The starting design is a nanobody directed at the Cro protein of Timquatrovirus.

Target sequence (possibly one domain of the protein): MAAMTAPRHELRWNPGKVSKTLARLGIRDRTALAKRVGMPKSTIYAAFDADWSGVATTNVLAQVAGTLGVSLLDLVTEPAPRQNRKVQKTAPRPSVQKTGMTVVV

Starting nanobody: DVQLVESGGGVVQPGGSLRLSCVASGYTSSIAVIGWYRQAPGKEREKVAHITSLGQTYYADSAKGRFTISRDESKNTVYLQMNSLRPEDTAAYYCRALSNDGRYEYWGQGTLVTVSS

The two are predicted to dock like this:
């Protein structure tokens, strides 16, 4: 059952801010981030996609922000209840999306 | 909002090359990253490559060394140069953009790449 995928209020990384912050600090990828903050690569890879999106758990957020000396607000998108109800503006999705099984027609 | 239109797909022989284009229009200044995904029949969609607004690139292992992603900011266009193509690269290729705050995801209609001998 789709949980209505209605977003539960979760904290998410802000890809633009994360990318910019890490670039300024010379951190080029997730492997480099894991090294810099002293966390296992698996933990960082689970927390961040390669585009720096993902869910910001308390553990990873605290370690990253504290180690890099940056504000939490430099890393995350504010949880926005009303924006979570907003219709997402997207180009037409590929016909093979989400079904994982269908073909593009 | 943002619209993405892909082009450049086609049929090529193994070892051949193709260049895919993704033209972005609309509120493109709000985009953190644009990239390419692909989906072969019967398989799950997978990331191929992306390029950030700062010019940083990422390649999946399957693409590394053979594919090159680049951006022409003056044309709001992202390219995927695919060299040394193999039959397993056969798929529908989709352009995807992610907004700066991560709240919005945009997809193109896809362009078909067939690599067959």
């Amino acid at each position: 059952m789709a949980a209505m995928t209605a977003p539960r209020h979760e904290l998410r990384w802000n890809p633009g801010k994360v990318s910019k912050t890490l670039a300024r600090l010379g951190i080029r990828d997730r492997t480099a981030l894991a090294k810099r903050v002293g966390m296992p690569k698996s933990t960082i890879y689970a927390a961040f996609d390669a585009d720096w999106s993902g869910v910001a758990t308390t553990n990873v957020l605290a370690q990253v922000a504290g180690t890099l000396g940056v504000s939490l607000l430099d890393l995350v998108t504010e949880p926005a209840p009303r924006q979570n109800r907003k219709v997402q503006k997207t180009a037409p999705r590929p016909s093979v999306q989400k079904t994982g099984m269908t073909v593009v027609v | 909002d943002v619209q993405l239109v892909e082009s450049g797909g086609g049929v090529v022989q193994p070892g051949g090359s193709l260049r895919l284009s993704c033209v972005a229009s609309g509120y493109t200044s709000s985009i953190a990253v644009i990239g390419w995904y692909r989906q072969a029949p019967g398989k799950e969609r997978e990331k191929v490559a992306h390029i950030t607004s700062l010019g940083q690139t990422y390649y999946a292992d399957s693409a590394k060394g053979r594919f090159t992603i680049s951006r022409d900011e003056s044309k709001n266009t992202v390219y995927l140069q695919m060299n040394s193509l193999r039959p397993e690269d056969t798929a529908a290729y989709y352009c995807r953009a992610l907004s700066n705050d991560g709240r919005y995801e945009y997809w193109g209609q896809g362009t078909l790449v067939t690599v067959s001998s």

Residues are numbered sequentially along each chain rather than by an antibody scheme, and belong to the nanobody unless marked as the target's. All structures and effects on binding are computed predictions, not measurements.

A32 (CDR1) and L98 (CDR3) rest on target P15. V33 (CDR1) and H50 (CDR2) meet target D51, while H50 and Y58 (CDR2) cover target A50. R96 (CDR3) forms a salt bridge with target D51, as does framework K47 with target D49. Further along, CDR3 makes hydrogen bonds to target G16, T77 and E78. Each variant is built on the template, the best design so far, and compared with it.

## Variant 1: D101L+Y104I

In the D101L+Y104I variant, the predicted interaction with the target is greatly weakened. In the template's CDR3, the backbone of D101 hydrogen-bonds to target T77 and Y104 lies against target K86. With aliphatic side chains at both positions, no reliable pose emerges, and either mutation could be responsible.

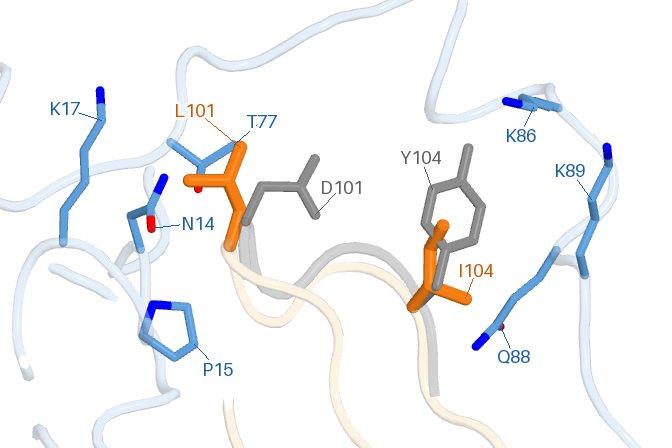
D101L+Y104I laid onto the template's pose near target T77 and K86, with old side chains gray, new ones orange and target residues blue. The close-ups each come from a single predicted structure, whose polar contacts are dashed; the text follows the consensus of the predictions, so the two can differ.

## Variant 2: L54I+G102R

Following L54I+G102R, the target is expected to be bound far worse than by the template. L54 (CDR2) only brushes target S19, K20 and A23, and G102 (CDR3) grazes target P15. The variant has no dependable pose, which the loss of such light contacts does not explain.

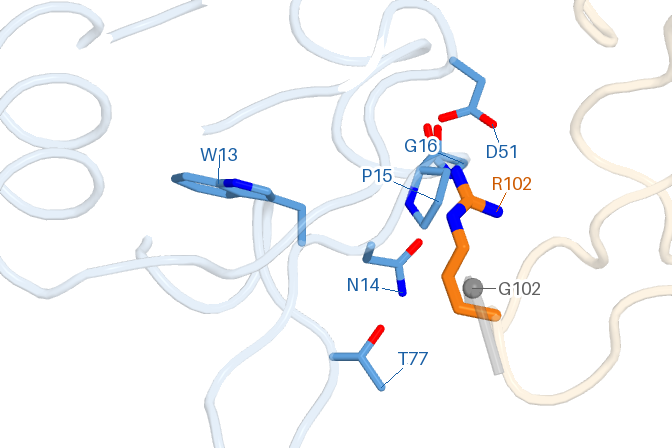
G102R laid onto the template's pose near target P15 and D51.

## Variant 3: G102P

With G102P applied, predicted binding is sharply reduced. Glycine's faint contact with target P15 gives way to an uncertain placement of the nanobody. Since this mutation stands alone, it suggests that CDR3 needs glycine's small size or backbone freedom here.

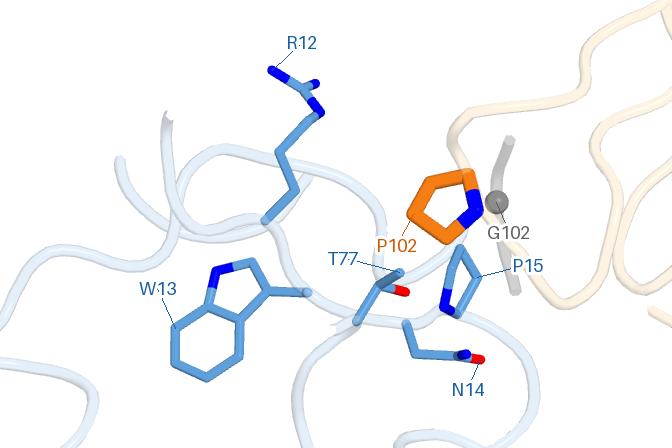
G102P beside target W13, N14 and P15.

## Variant 4: S99N+D101G

The predicted affinity of S99N+D101G comes out far behind the template's. In CDR3, S99 skims target P15 and D101 bonds to target T77, but the variant cannot be placed with confidence. Glycine could still make that backbone bond, so a change in loop shape, from either mutation, is a possible cause.

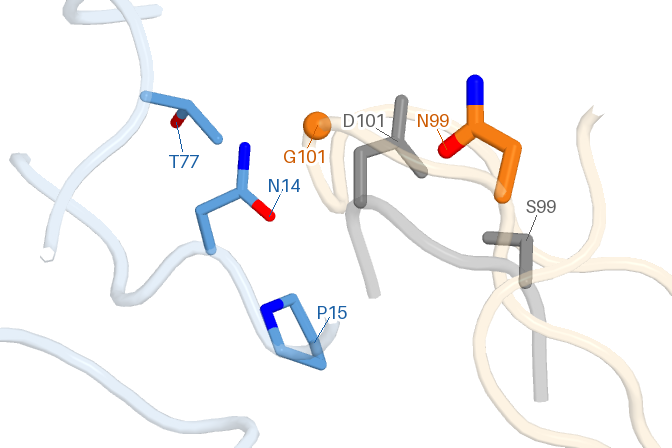
S99N+D101G near target N14, P15 and T77.

## Variant 5: L54D+D101N

In L54D+D101N, the modelled interaction is much weaker. The mutations put a charge beside the target helix bearing S19, K20 and A23, and remove one from the residue bonded to target T77. No convincing pose remains to show which change matters.

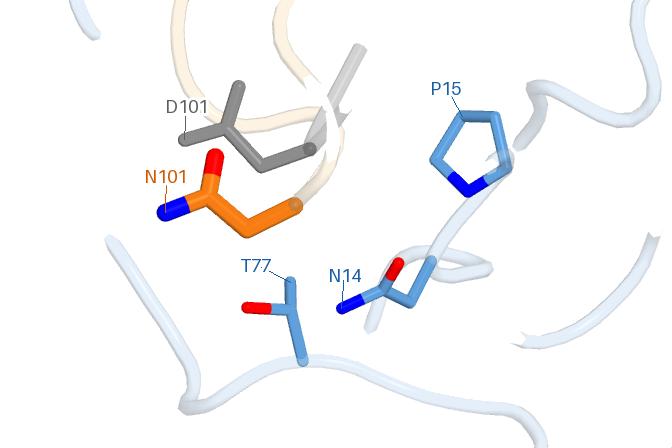
D101N near target N14, P15 and T77.

## Variant 6: Y58E+E105D

Following Y58E+E105D, predicted binding falls far below the template's. Y58 lies on target A50, whereas E105 (CDR3) makes only glancing contact with target Q88, K89 and T90. The variant finds no settled pose. A carboxylate is plausibly a poor cover for alanine's methyl group, though Y58E is not tested alone.

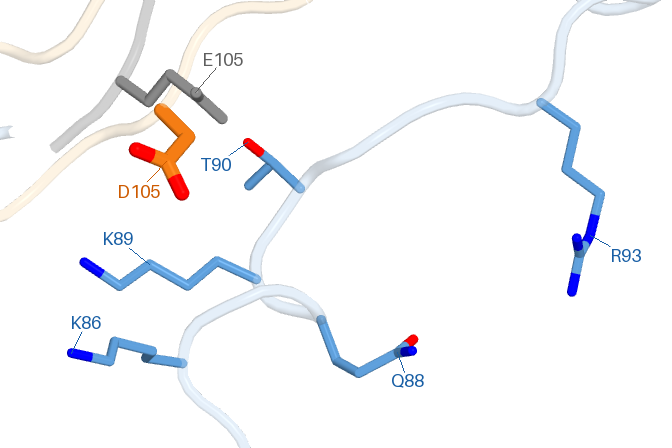
E105D near target Q88, K89 and T90.

## Variant 7: S99G+Y106F

With S99G+Y106F applied, binding is expected to drop steeply. In the template's CDR3, S99 is at the edge of target P15 and Y106 leans on target K89. Each mutation removes a hydroxyl and the pose becomes unreliable, but the contacts offer no clear reason.

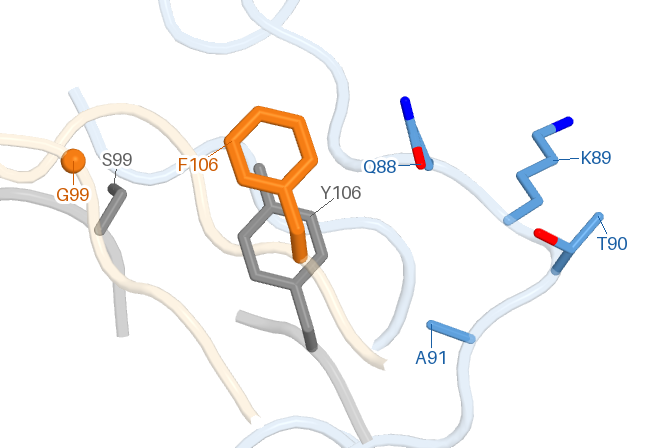
S99G+Y106F, with target Q88, K89, T90 and A91.

## Variant 8: Y58F

The predicted affinity of Y58F comes out about even with the template's. The pose shifts, yet phenylalanine covers target A50 as tyrosine does, so the hydroxyl appears dispensable. The starting design remains the template.

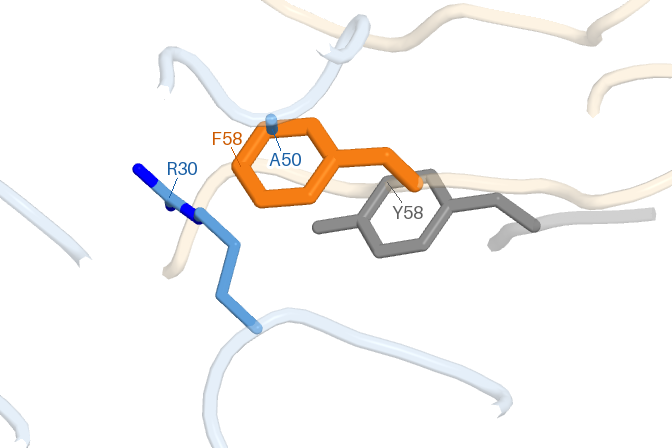
Y58F beside target R30 and A50.

## Variant 9: N100K

In the N100K variant, the predicted interaction is weakened. N100 (CDR3) shares a backbone-to-backbone hydrogen bond with target G16, whereas the lysine variant has no trustworthy pose. A long, positive side chain may be ill suited to this close approach to the target helix.

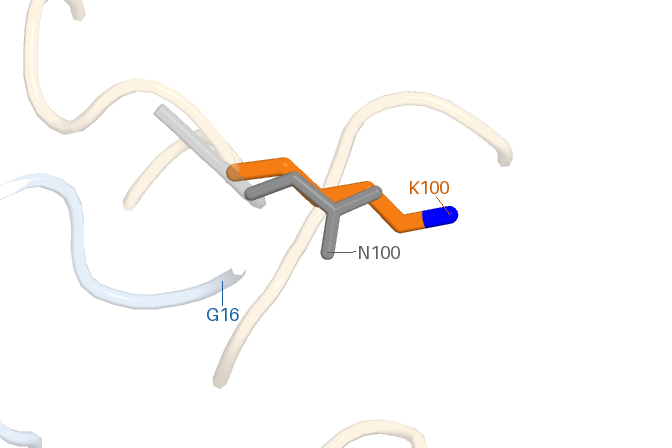
N100K beside target G16.

## Variant 10: L54Y+E105V

Following L54Y+E105V, the target is predicted to be bound far better, and this variant becomes the template. Where leucine only brushes target S19, K20 and A23, Y54 packs against them, its broad ring presumably covering more of the helix. V105 has no persistent target contact, giving up glutamate's slight touch on target Q88, K89 and T90.

As the pose shifts, Q56 (CDR2) gains a hydrogen bond to the backbone of target I27, L98 reaches target D51, and framework Y94 leaves target P94. The new packing is an attractive explanation, but neither mutation can be credited separately.

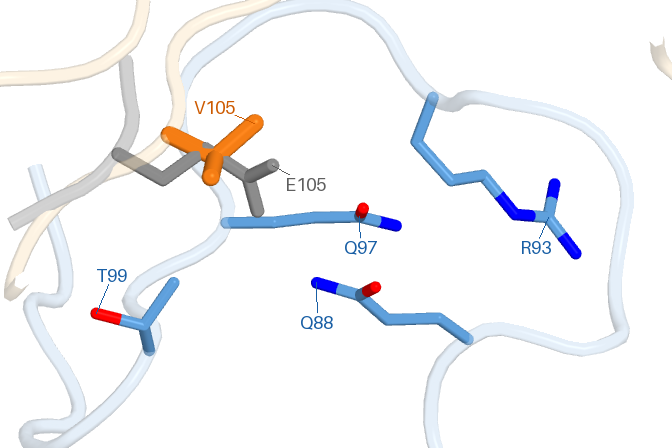
E105V with target Q88, R93, Q97 and T99.

## Variant 11: Y54F+G102T

With Y54F+G102T applied, modelled binding is greatly reduced. Y54's packing on the target helix and G102's light contact with target P15 give way to an ill-defined pose. Replacing G102 is costly on its own in G102P, so this result need not mean that the hydroxyl of Y54 matters.

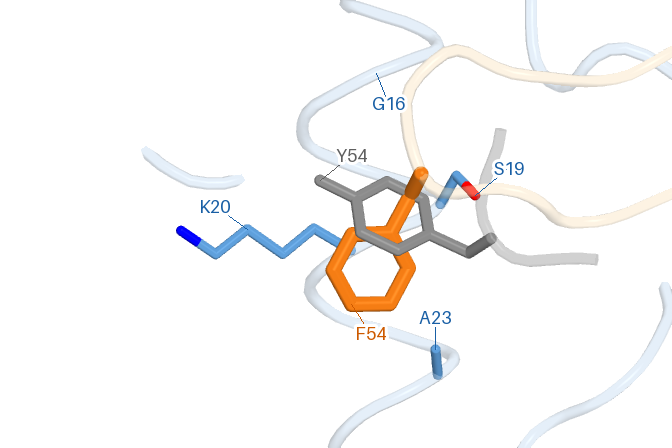
Y54F beside target S19, K20 and A23.

## Variant 12: Y58W+R103E

The expected affinity of Y58W+R103E comes out behind the template's. Tryptophan still sits on target A50. In CDR3, R103 lies against target T77 and bonds to the backbone of target E78; in the shifted pose, E103 instead forms a salt bridge with target K98 and a backbone bond with target T99. These new partners may be a poor exchange, although the larger ring could also contribute.

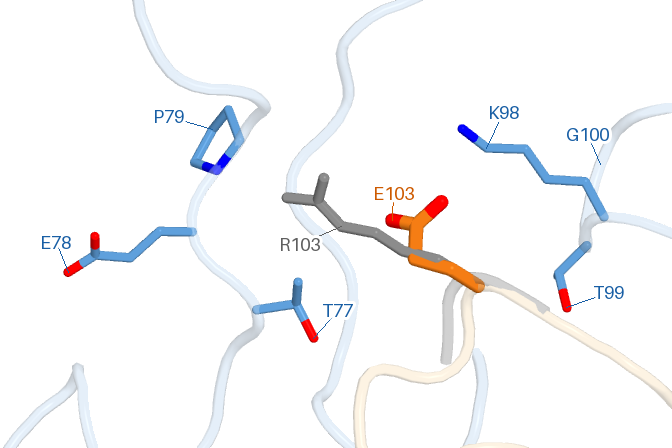
R103E with target T77, E78, K98 and T99.

## Variant 13: G102Y+Y106V

In G102Y+Y106V, the predicted interaction is severely weakened and no credible pose is found. Y106 has no lasting target contact in this template, and G102 only grazes target P15. The result again fits a loop that needs glycine at 102, though Y106V may share the cost.

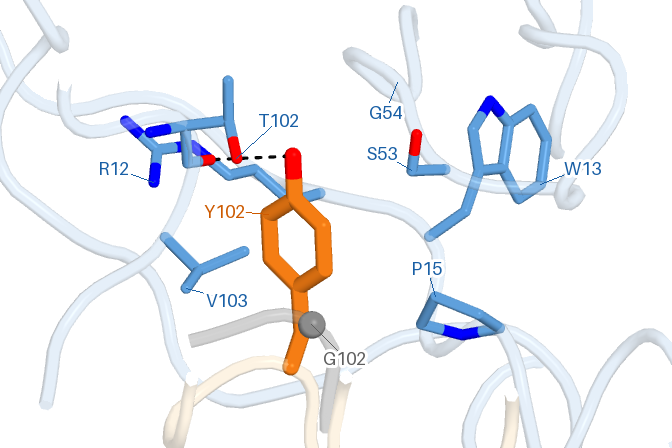
G102Y near target R12, W13 and P15.

## Variant 14: Y58H

Following Y58H, the target is expected to be bound about as well as by the template, which is retained. Histidine keeps the contact with target A50 in a shifted pose, suggesting that a smaller, more polar ring suffices.

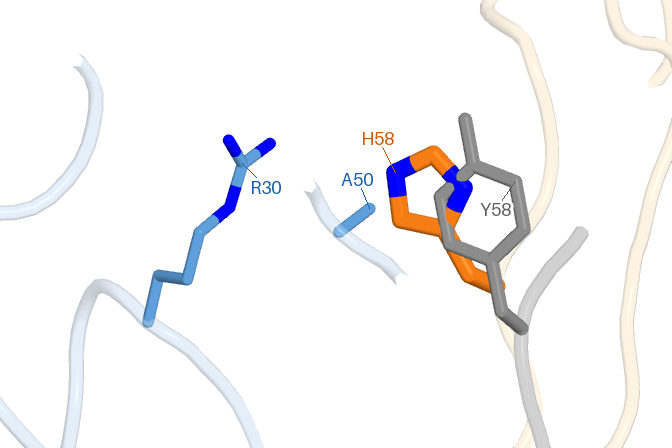
Y58H beside target R30 and A50.

## Variant 15: V105N+Y106K

With V105N+Y106K applied, predicted binding is strongly reduced. Neither CDR3 position holds a steady contact in the template. After the pose shifts, N105 just reaches the target's own V105 and K106 has no regular partner. These contacts do not account for the loss.

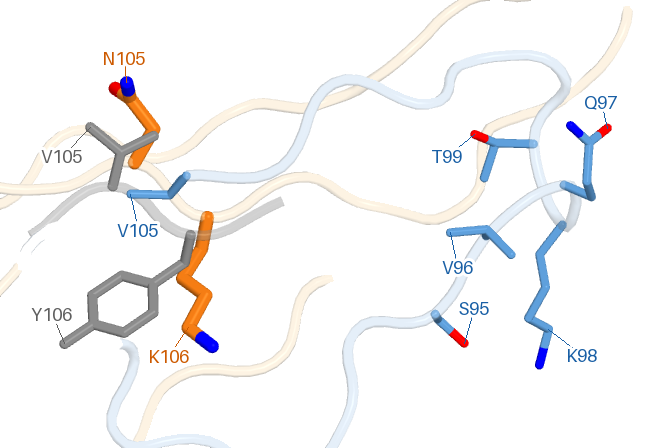
V105N+Y106K with target Q97, K98, T99 and V105.

## Variant 16: Y58F

The computed affinity of Y58F, now on the L54Y+E105V template, comes out about even. The ring again stays on target A50 as the pose shifts, and the mutation is not carried forward.

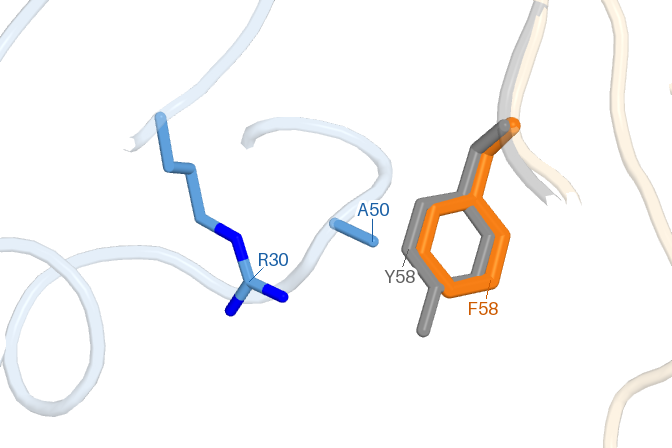
Y58F with target R30 and A50.

## Variant 17: Q56R

In the Q56R variant, the predicted interaction is much weaker. Q56 rests on target A23 and bonds to the backbone of target I27. Arginine trades these for contact with target R28, bringing like charges together, which probably contributes to the loss. The shifted pose adds packing of W107 on target T90 and A91, evidently without making up for it.

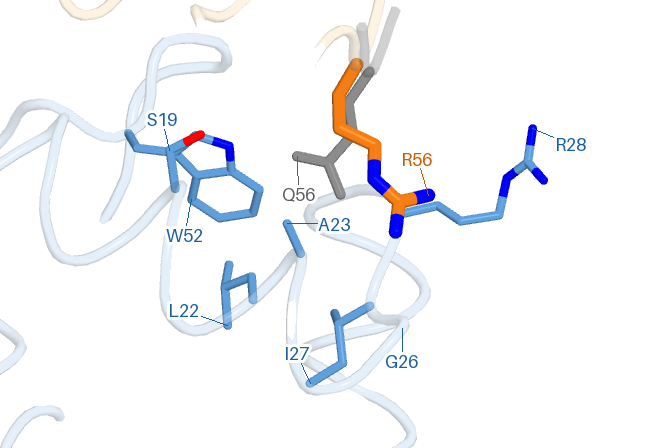
Q56R near target A23, I27 and R28.

## Variant 18: Q56Y+N100E

Following Q56Y+N100E, predicted binding is worse than the template's. In a shifted pose, Y56 lies on target A23 and R28 but lacks the bond to target I27. E100 keeps the backbone bond to target G16 while losing asparagine's packing there. Both sites may prefer their compact amides, but the effects cannot be separated.

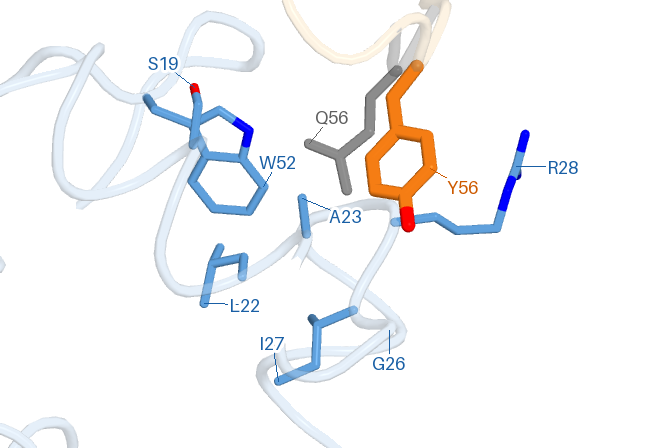
Q56Y near target A23, I27 and R28.

## Variant 19: T52E

With T52E applied, predicted binding is enhanced, and the variant becomes the template. T52 (CDR2) simply rests against target S19, whereas glutamate hydrogen-bonds to target S19 and W52. Its longer reach and carboxylate seem well matched to these hydroxyl and indole donors. The pose shifts, and the gain comes despite Y54 leaving target S19 and Q56 losing its bond to target I27.

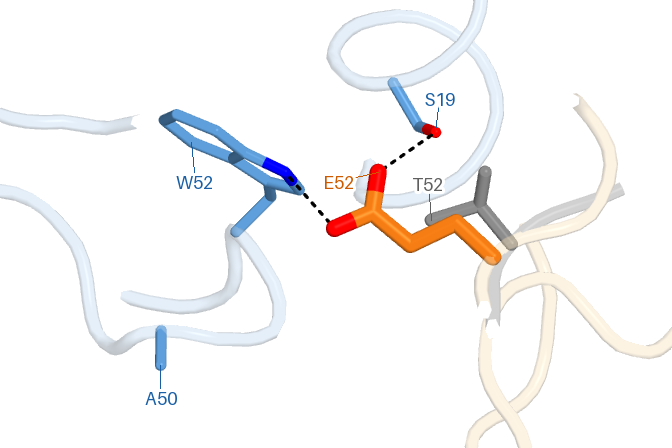
T52E with target S19, A50 and W52.

## What the target asks of a binder

The best design carries T52E+L54Y+E105V. It has a confidently modelled interface and is predicted to bind far better than the starting design.

Final nanobody: DVQLVESGGGVVQPGGSLRLSCVASGYTSSIAVIGWYRQAPGKEREKVAHIESYGQTYYADSAKGRFTISRDESKNTVYLQMNSLRPEDTAAYYCRALSNDGRYVYWGQGTLVTVSS

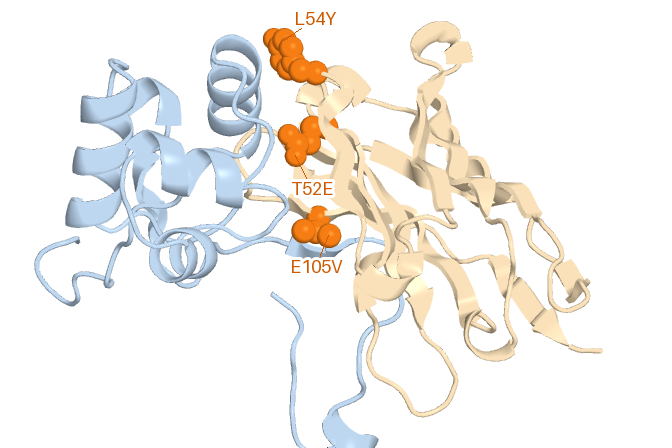
The final complex, with the target pale blue, the nanobody pale orange and side chains that differ from the start as orange spheres.

In CDR2, the predictions favor a hydrogen-bond acceptor, E52, facing target S19 and W52, and a broad ring, Y54, over target K20 and A23, the latter gained together with V105. Glutamine suits position 56 beside target A23. Position 58 accepts tyrosine, phenylalanine or histidine over target A50.

The modelled core persists from start to finish, although most of it is not probed by mutation: A32 and L98 on target P15, V33 and H50 on target D51, and the salt bridge from R96 to that same aspartate. The predictions also favor leaving CDR3 intact from S99 to Y104, where N100, D101 and R103 hydrogen-bond to target G16, T77 and E78. They argue against a positive charge near target R28, lysine at 100, and replacing G102, which appears to matter despite making almost no contact.